Side-chain substitutions in a minibinder against the sigma factor SigS

A tryptophan on one of the target's helices was the most distinctive residue of this site, which also held leucines, other aromatic rings and several charged side chains. The target was the RNA polymerase sigma factor SigS from Cytophagales (possibly just one domain of it), and the binder was an 86-residue minibinder. All structures and binding outcomes here were computed, not measured.

Target sequence: MSFEKDFIKTIQEKSGIINSICSAYFPKLDDFKDARQDVILQLWRSFPTFRSESKISTWIYKVALNTIIAKSKKVQKHKLNEPISQAHIDQISSSTDLLADGTQEFTWLVSKLDDCDKGIFMLLVEGYTNKEIALILNLTATNVSTRLNRLKNKLKDRYLNEYK

Starting binder: SEPERKYERNLAEFEEAMAPLFREMAPVLVDYIDKQLKGKAGDKEIAKFMKALNKVKAKMRKPLRKQKPNDKEYVAAMREIQRRAS

Structure prediction before any mutation:
Amino acid sequence: MSFEKDFIKTIQEKSGIINSICSAYFPKLDDFKDARQDVILQLWRSFPTFRSESKISTWIYKVALNTIIAKSKKVQKHKLNEPISQAHIDQISSSTDLLADGTQEFTWLVSKLDDCDKGIFMLLVEGYTNKEIALILNLTATNVSTRLNRLKNKLKDRYLNEYK
Amino acid sequence: SEPERKYERNLAEFEEAMAPLFREMAPVLVDYIDKQLKGKAGDKEIAKFMKALNKVKAKMRKPLRKQKPNDKEYVAAMREIQRRAS
Repeated sequence: MSFEKDFIKTIQEKSGIINSICSAYFPKLDDFKDARQDVILQLWRSFPTFRSESKISTWIYKVALNTIIAKSKKVQKHKLNEPISQAHIDQISSSTDLLADGTQEFTWLVSKLDDCDKGIFMLLVEGYTNKEIALILNLTATNVSTRLNRLKNKLKDRYLNEYK
Repeated sequence: SEPERKYERNLAEFEEAMAPLFREMAPVLVDYIDKQLKGKAGDKEIAKFMKALNKVKAKMRKPLRKQKPNDKEYVAAMREIQRRAS
């Protein structure tokens, strides 16, 4: 099987993870398509050195999140109150299961986080440790710990204090 | 705006169904984050976390499937929201 054919099959099988990450950061369709193309290009560049010793999902999360967060920093995040484009609507409409694959159960919750905390949360719910999260996202362990503590307090304030 | 009313009603039903699941999930996440911050999240703690999280996620899949509008209703609702935002 050709190297290119293996890559295309891998991306097709894991497109849900890629789409979930890209849509969480770039809800406008033109931005989403641009981000997805950037992610696919970076995945292609790293595919020759990708080793089967790690899970395909881990490799995709690492490449996609680092690509997207770097892209988001350059462009400065626009407000998410921009009108939804027709092309974004069409992409959502073509999906047979909008909640398939990846972290879609948490998409609404994730939308409330800044870009860095989105990445941390997505990795957290996949079972990565704070040390692994720091390595994957190229953050200091202290930065990850500070952000996790802040996330914990947000969860307590939103969901646990309301019991009382 | 009938499509907007239907979308808003579906969203309200989704949030009502999901609220107790988010409340069930929150202590699982808080406990796990605490263990991570204290350096106490070894393999056993991670496995317990993933098991507990997956149990809650499984409960979420039914309300999430019910929230999926058909494509036409979703498109109509999004177009109406876009029209009001402009």

The binder met the target with two helices. The first ran from the target's W108 and Y159 across a greasy stretch around L124, L148 and L155, while the second passed V125 and E105 and reached toward I89. Each candidate was built on the best design so far and compared with it.

The first candidate was K57E+D71E. The binder's K57 lay against target E105 and F106, and D71 grazed target S93. When this pair went in, predicted affinity fell. E57 only brushed F106, E71 brushed target L99, and binder F22 left W108. A carboxylate next to E105 could have caused repulsion, though its effect was not separated from that of D71E.

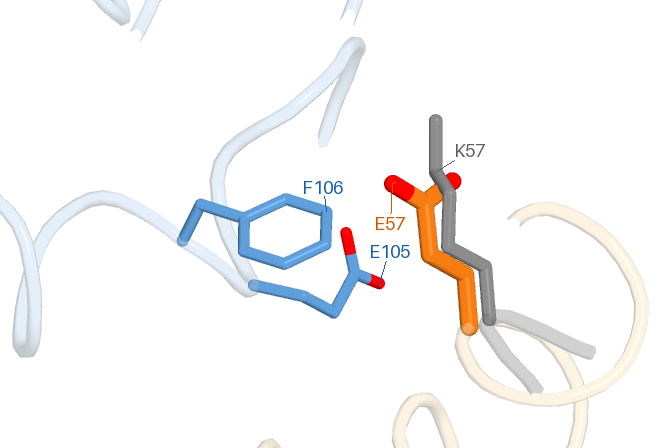
Binder K57E beside target E105 and F106, with the old side chain in gray, the new one in orange and target residues in blue, as in all the close-ups. The close-ups each come from a single predicted structure, whose polar contacts are dashed; the text follows the consensus of the predictions, so the two can differ.

Next came E15D+I33T. Binder E15 skimmed W108, while I33 nestled among target L124, L148, L151 and K152. As a result of these substitutions, computed affinity decreased. D15 found no steady partner, T33 kept only L148 and K152, and the binder shifted. The smaller, more polar threonine probably filled this leucine-lined patch poorly. The starting design stayed.

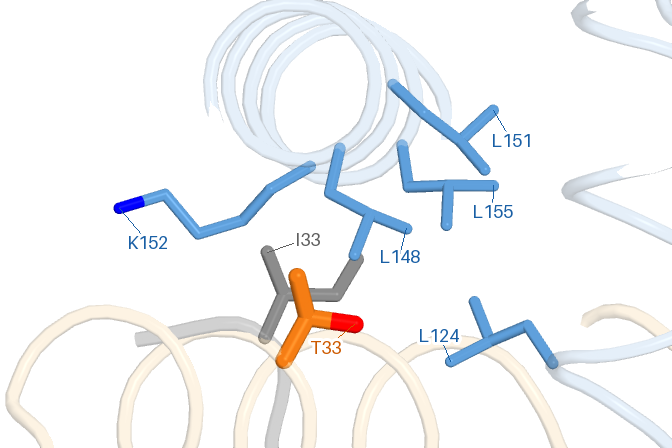
Binder I33T among target L124, L148, L151, K152 and L155.

F22L+L53I altered the binder's F22, which rested on target W108 and Y159, and L53, which touched target F106 and V125. Once it was made, the binder was expected to grip about as tightly as before, so it was not kept. In a shifted pose, L22 held both aromatic partners and added L109, while I53 only grazed V125. Position 22 apparently did not need a ring.

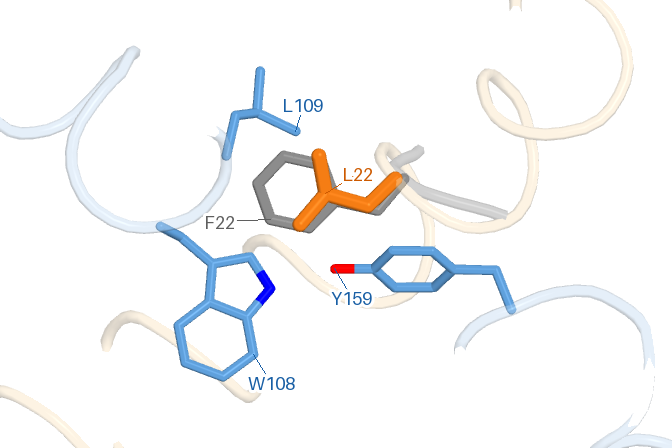
Binder F22L with target W108, L109 and Y159.

I33M+A85R revisited the binder's I33 in the leucine patch, along with A85, which brushed target N81. The change seemed to do nothing for predicted binding and was set aside. The pose moved, but M33 retained all of the isoleucine's partners and reached target L155, while R85 had no lasting contact. A flexible nonpolar chain could plausibly adapt to the patch.

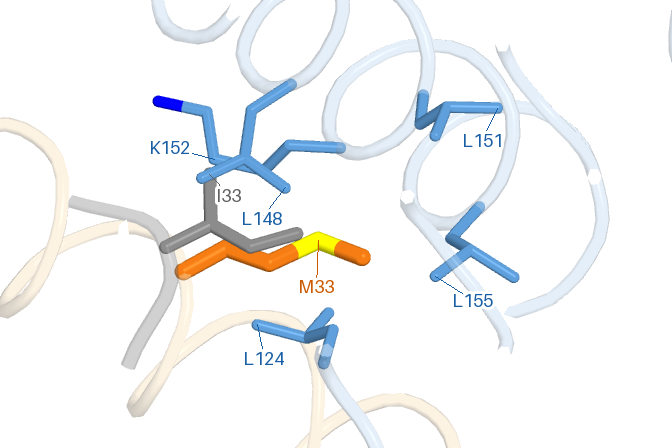
Binder I33M with target L124, L148, L151, K152 and L155.

In K68R+V75I, the binder's K68 had formed a salt bridge with target D97, and V75 had leaned on target I89. With both substitutions in, modelled affinity held, and the starting design remained. The binder repositioned, with R68 hydrogen bonding to the backbone of target L99 and I75 meeting target L29 and L98. These contacts may have offset those lost.

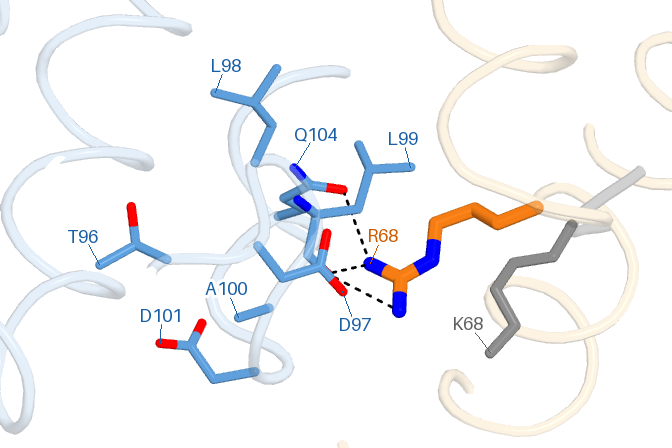
Binder K68R near target T96 through D101 and Q104.

I33Q+M78F replaced the binder's I33 in the leucine patch and M78, which sat on target I84. Predicted affinity dropped sharply as a result. No reliable pose emerged, so there were no new contacts to read. Burying an amide among leucines would be costly, which fitted the threonine result, but the bulky F78 could also have contributed.

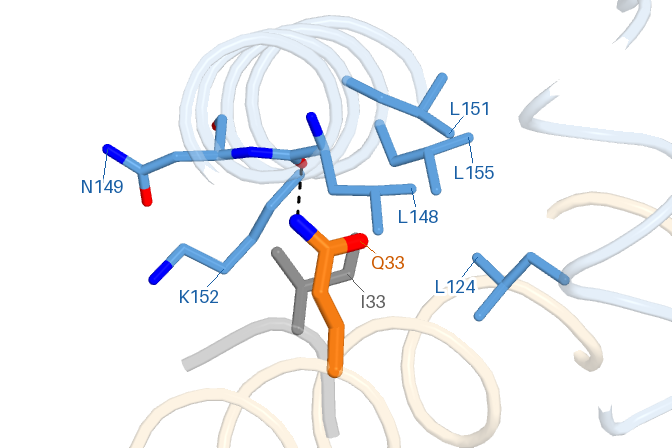
Binder I33Q with target L124, L148, N149, L151, K152 and L155.

E15V+I33L again took the binder's E15 at the edge of W108 and I33 among the leucines. Once it was made, the computed grip was looser than that of the best design so far. L33 kept the same partners, but the pose changed: V15 settled against target K154, L155, R158 and Y159, and binder F22 lost both W108 and Y159. The rearrangement may have mattered more than the leucine itself.

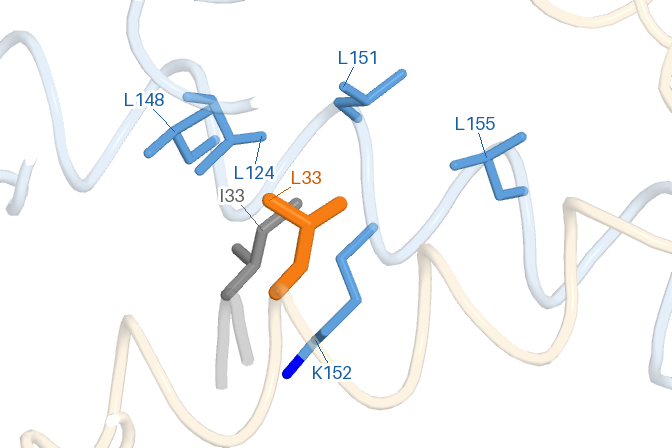
Binder I33L with target L124, L148, L151, K152 and L155.

R23N+L53S shortened the binder's R23, which lay along target Y159, and L53, which touched F106 and V125. The change seemed to hurt predicted binding. The binder shifted, leaving N23 and S53 in only faint contact with Y159 and V125, respectively. Both positions probably lost useful nonpolar surface, and the starting design still stood.

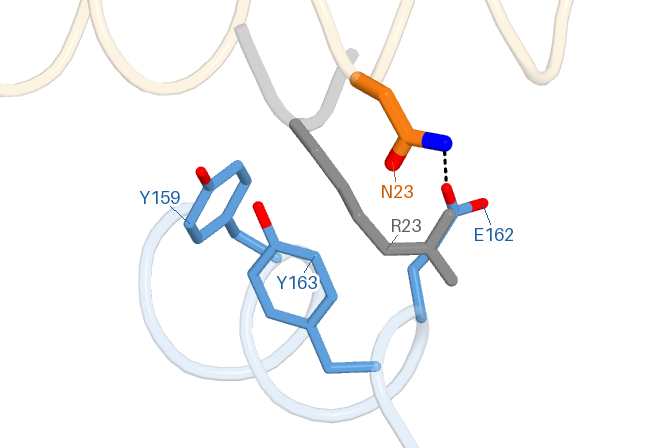
Binder R23N near target Y159, E162 and Y163.

I46Y+P69A involved the binder's I46, which just reached the target loop at G127 and T129, and P69, which had no steady target contact. When these went in, predicted affinity rose, and the candidate became the best design so far. In an adjusted pose, Y46 lay across target V125, E126 and G127 and hydrogen bonded to the V125 backbone. A69 stayed off the target. Tyrosine suited a helix end with exposed backbone, but removing a proline from the binder's second helix could also have helped.

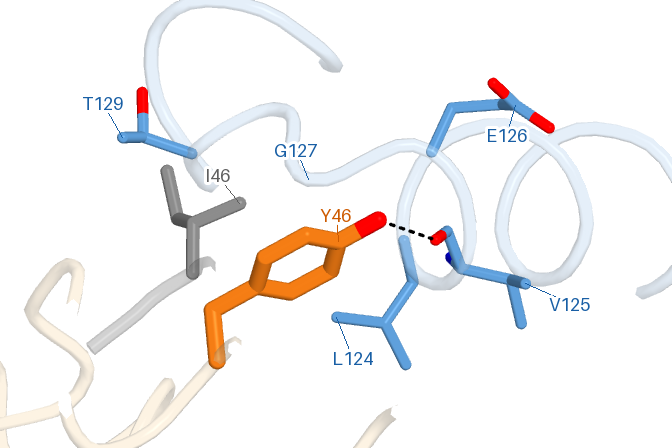
Binder I46Y with target L124, V125, E126, G127 and T129.

F49L+L53I was built on that new design, in which the binder's F49 and L53 both only skimmed target V125. After the substitutions, modelled affinity held, and they were not adopted. L49 lost steady contact while I53 settled onto V125, perhaps an even trade.

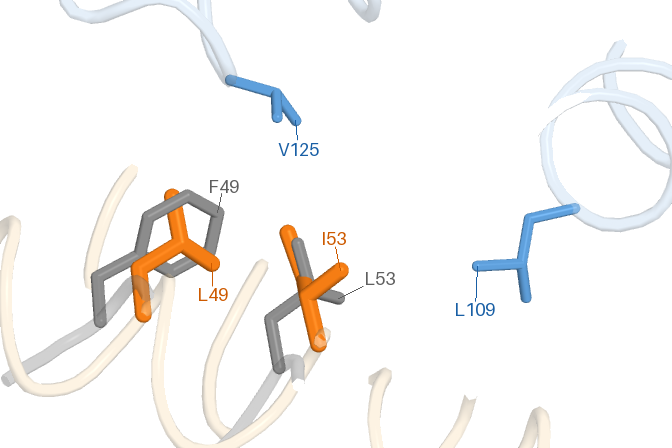
Binder L53I and F49L near target L109 and V125.

F22Q+Y32R replaced two binder aromatics: F22, now against target W108, L109 and Y159, and Y32, against target L124. Once it was made, the binder was expected to grip more tightly, and both substitutions were carried forward. Q22 stayed on W108 and Y159 and added a hydrogen bond to Y159, while R32 still lay on L124. Both offer a carbon stem for packing and a polar tip, which may suit partly exposed positions. Neither could be credited alone.

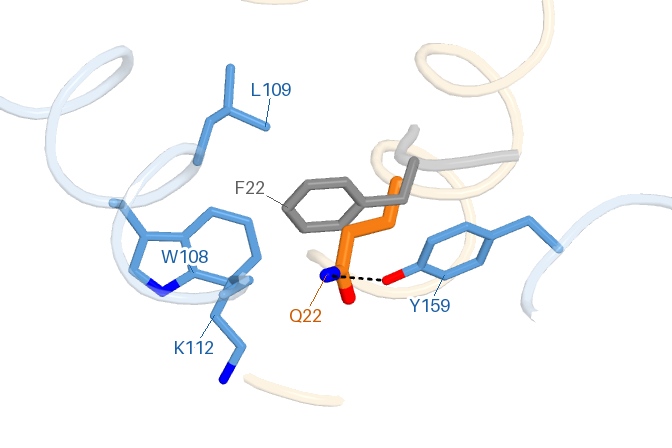
Binder F22Q with target W108, L109, K112 and Y159.

F14Y+K72E changed the binder's F14, which touched W108, and K72, which had no regular partner. This seemed to make no difference to predicted binding, so the best design so far stayed. Y14 came off the target and E72 met target T96. Binder M18 left W108 and Q22 lost its hydrogen bond, but binder M25 moved onto F106 and W108, possibly compensating.

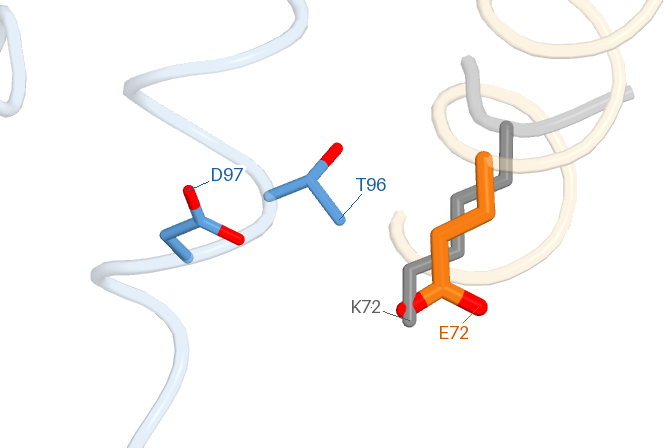
Binder K72E near target T96 and D97.

L37T+K72R took the binder's L37, which spanned target S145, L148 and N149, and the unengaged K72. With these in place, computed affinity held, and neither was kept. T37 retained only L148, and R72 grazed target D97. Position 37 had more polar surroundings than position 33, which may be why threonine was tolerated here.

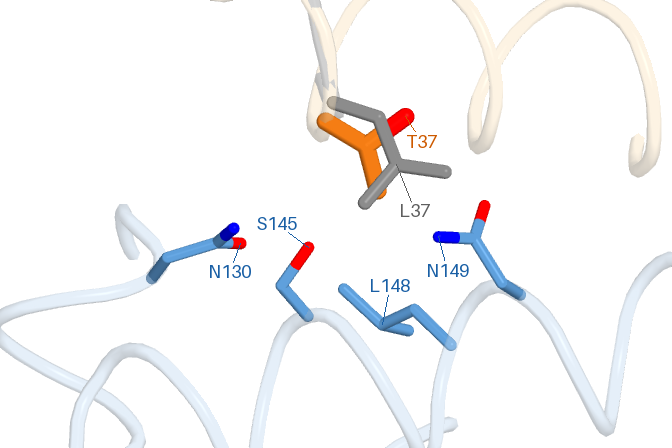
Binder L37T with target N130, S145, L148 and N149.

Q22F+R32S removed the binder's Q22, with its packing on W108 and hydrogen bond to Y159, and R32, which covered L124. As a result, predicted affinity decreased steeply. F22 touched target W108, L109, K112 and Y159 without that bond, and S32 hardly reached L124. Since phenylalanine had served at 22 in earlier designs, uncovering L124 was a plausible part of the loss, though it was not isolated.

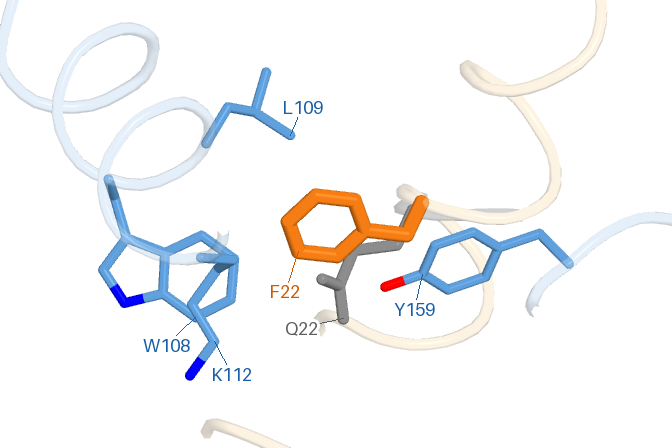
Binder Q22F with target W108, L109, K112 and Y159.

Q22K+K68R altered the same binder glutamine between W108 and Y159, plus K68, which now rested on target T96. Once it was made, the modelled grip was far looser. The pose changed, K22 had no stable contact, binder F14 and M18 both left W108, and R68 hydrogen bonded to target S15. K68R had been tolerated in an earlier pairing, so suspicion leaned toward K22, whose charge may have been unwelcome near target K112.

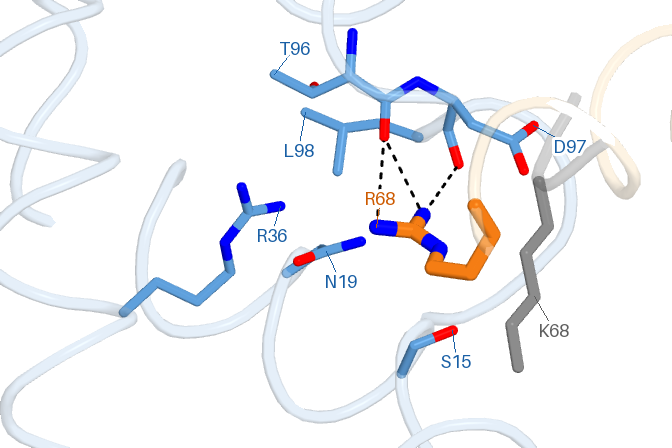
Binder K68R with target S15, N19, R36, T96, D97 and L98, the old binder laid onto the new pose.

F14H+Y46V swapped the binder's F14 on W108 and Y46, which covered target V125 through G127 and hydrogen bonded to the backbone there. The change seemed to leave predicted binding where it was, and it was not retained. H14 lost contact and V46 touched only G127, while binder M25 again moved onto F106 and W108. The contacts did not fully explain the tolerance, which argued against crediting tyrosine alone for the I46Y+P69A gain.

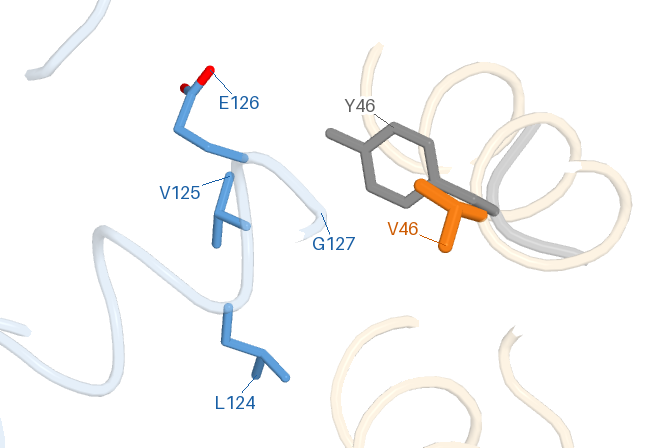
Binder Y46V with target L124, V125, E126 and G127.

Q22E+L64I changed the binder's Q22, against W108 and Y159, and L64, against target E105 and W108. When the pair went in, expected affinity held, so the best design so far was unchanged. E22 hydrogen bonded to both W108 and Y159, and I64 lay on target Q104 and E105. Glutamate can accept bonds from the indole NH and the tyrosine hydroxyl, which lysine cannot, and that may explain their different fates.

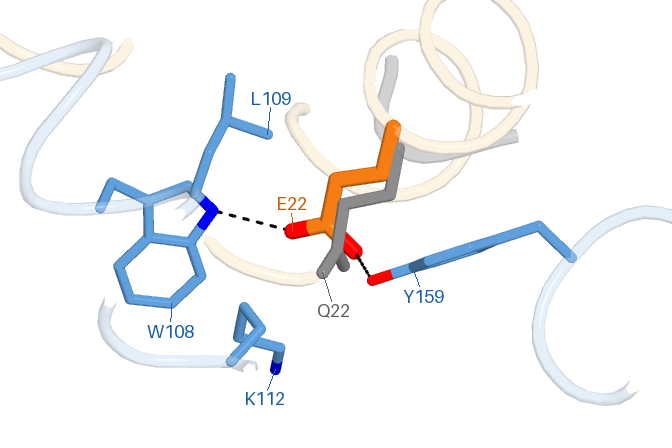
Binder Q22E with target W108, L109, K112 and Y159.

V75I+R79K involved the binder's V75, now seated on target I92 and S93, and R79, which brushed target I89. As a result of these substitutions, predicted affinity fell a long way. The binder shifted, neither new residue kept a steady contact, and binder F14 and M18 lost W108. V75I had been tolerated with another partner in the starting design, and the contacts did not explain why such conservative changes disrupted this one.

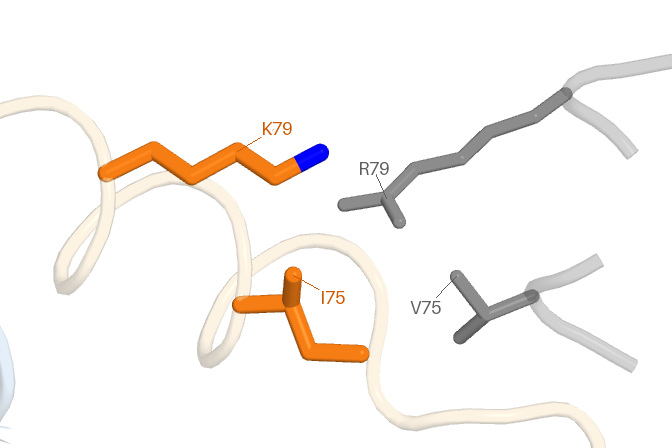
Binder V75I and R79K, the old binder laid onto the new pose, with no target residue close enough to be drawn.

The best design overall carried F22Q+Y32R+I46Y+P69A. It was predicted to bind far better than the start, with a confidently modelled interface.

Final binder: SEPERKYERNLAEFEEAMAPLQREMAPVLVDRIDKQLKGKAGDKEYAKFMKALNKVKAKMRKPLRKQKANDKEYVAAMREIQRRAS

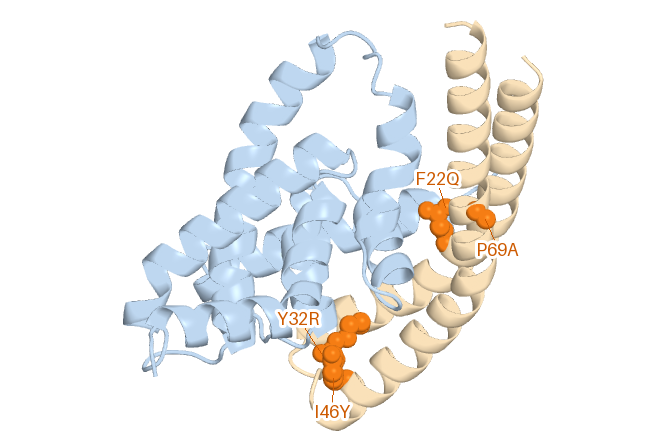
The whole final complex, with the target in pale blue, the binder in pale orange and the side chains that differ from the start as orange spheres.

For this target, the predictions favored a nonpolar core on the binder's first helix: L29, V30 and I33 against the surface formed by target F121, L124, L148, L151 and L155, with binder D34 pairing with target K152. Position 33 did best with isoleucine or methionine, and candidates with polar residues there lost ground. At the rim, the predictions favored glutamine or glutamate at binder 22 beside target W108 and Y159, and a long side chain such as arginine at binder 32 over L124. Target W108 was covered by binder F14 and M18, although M25 seemed able to stand in.

On the second helix, they favored Y46 together with A69, with valine tolerated at 46, and leucine or isoleucine at 53. V75 and R79 were best left as they were. The things to avoid, each seen only alongside another substitution, were lysine at binder 22, short polar residues at 23, 32 and 53, and an acid at 57 facing the target's E105.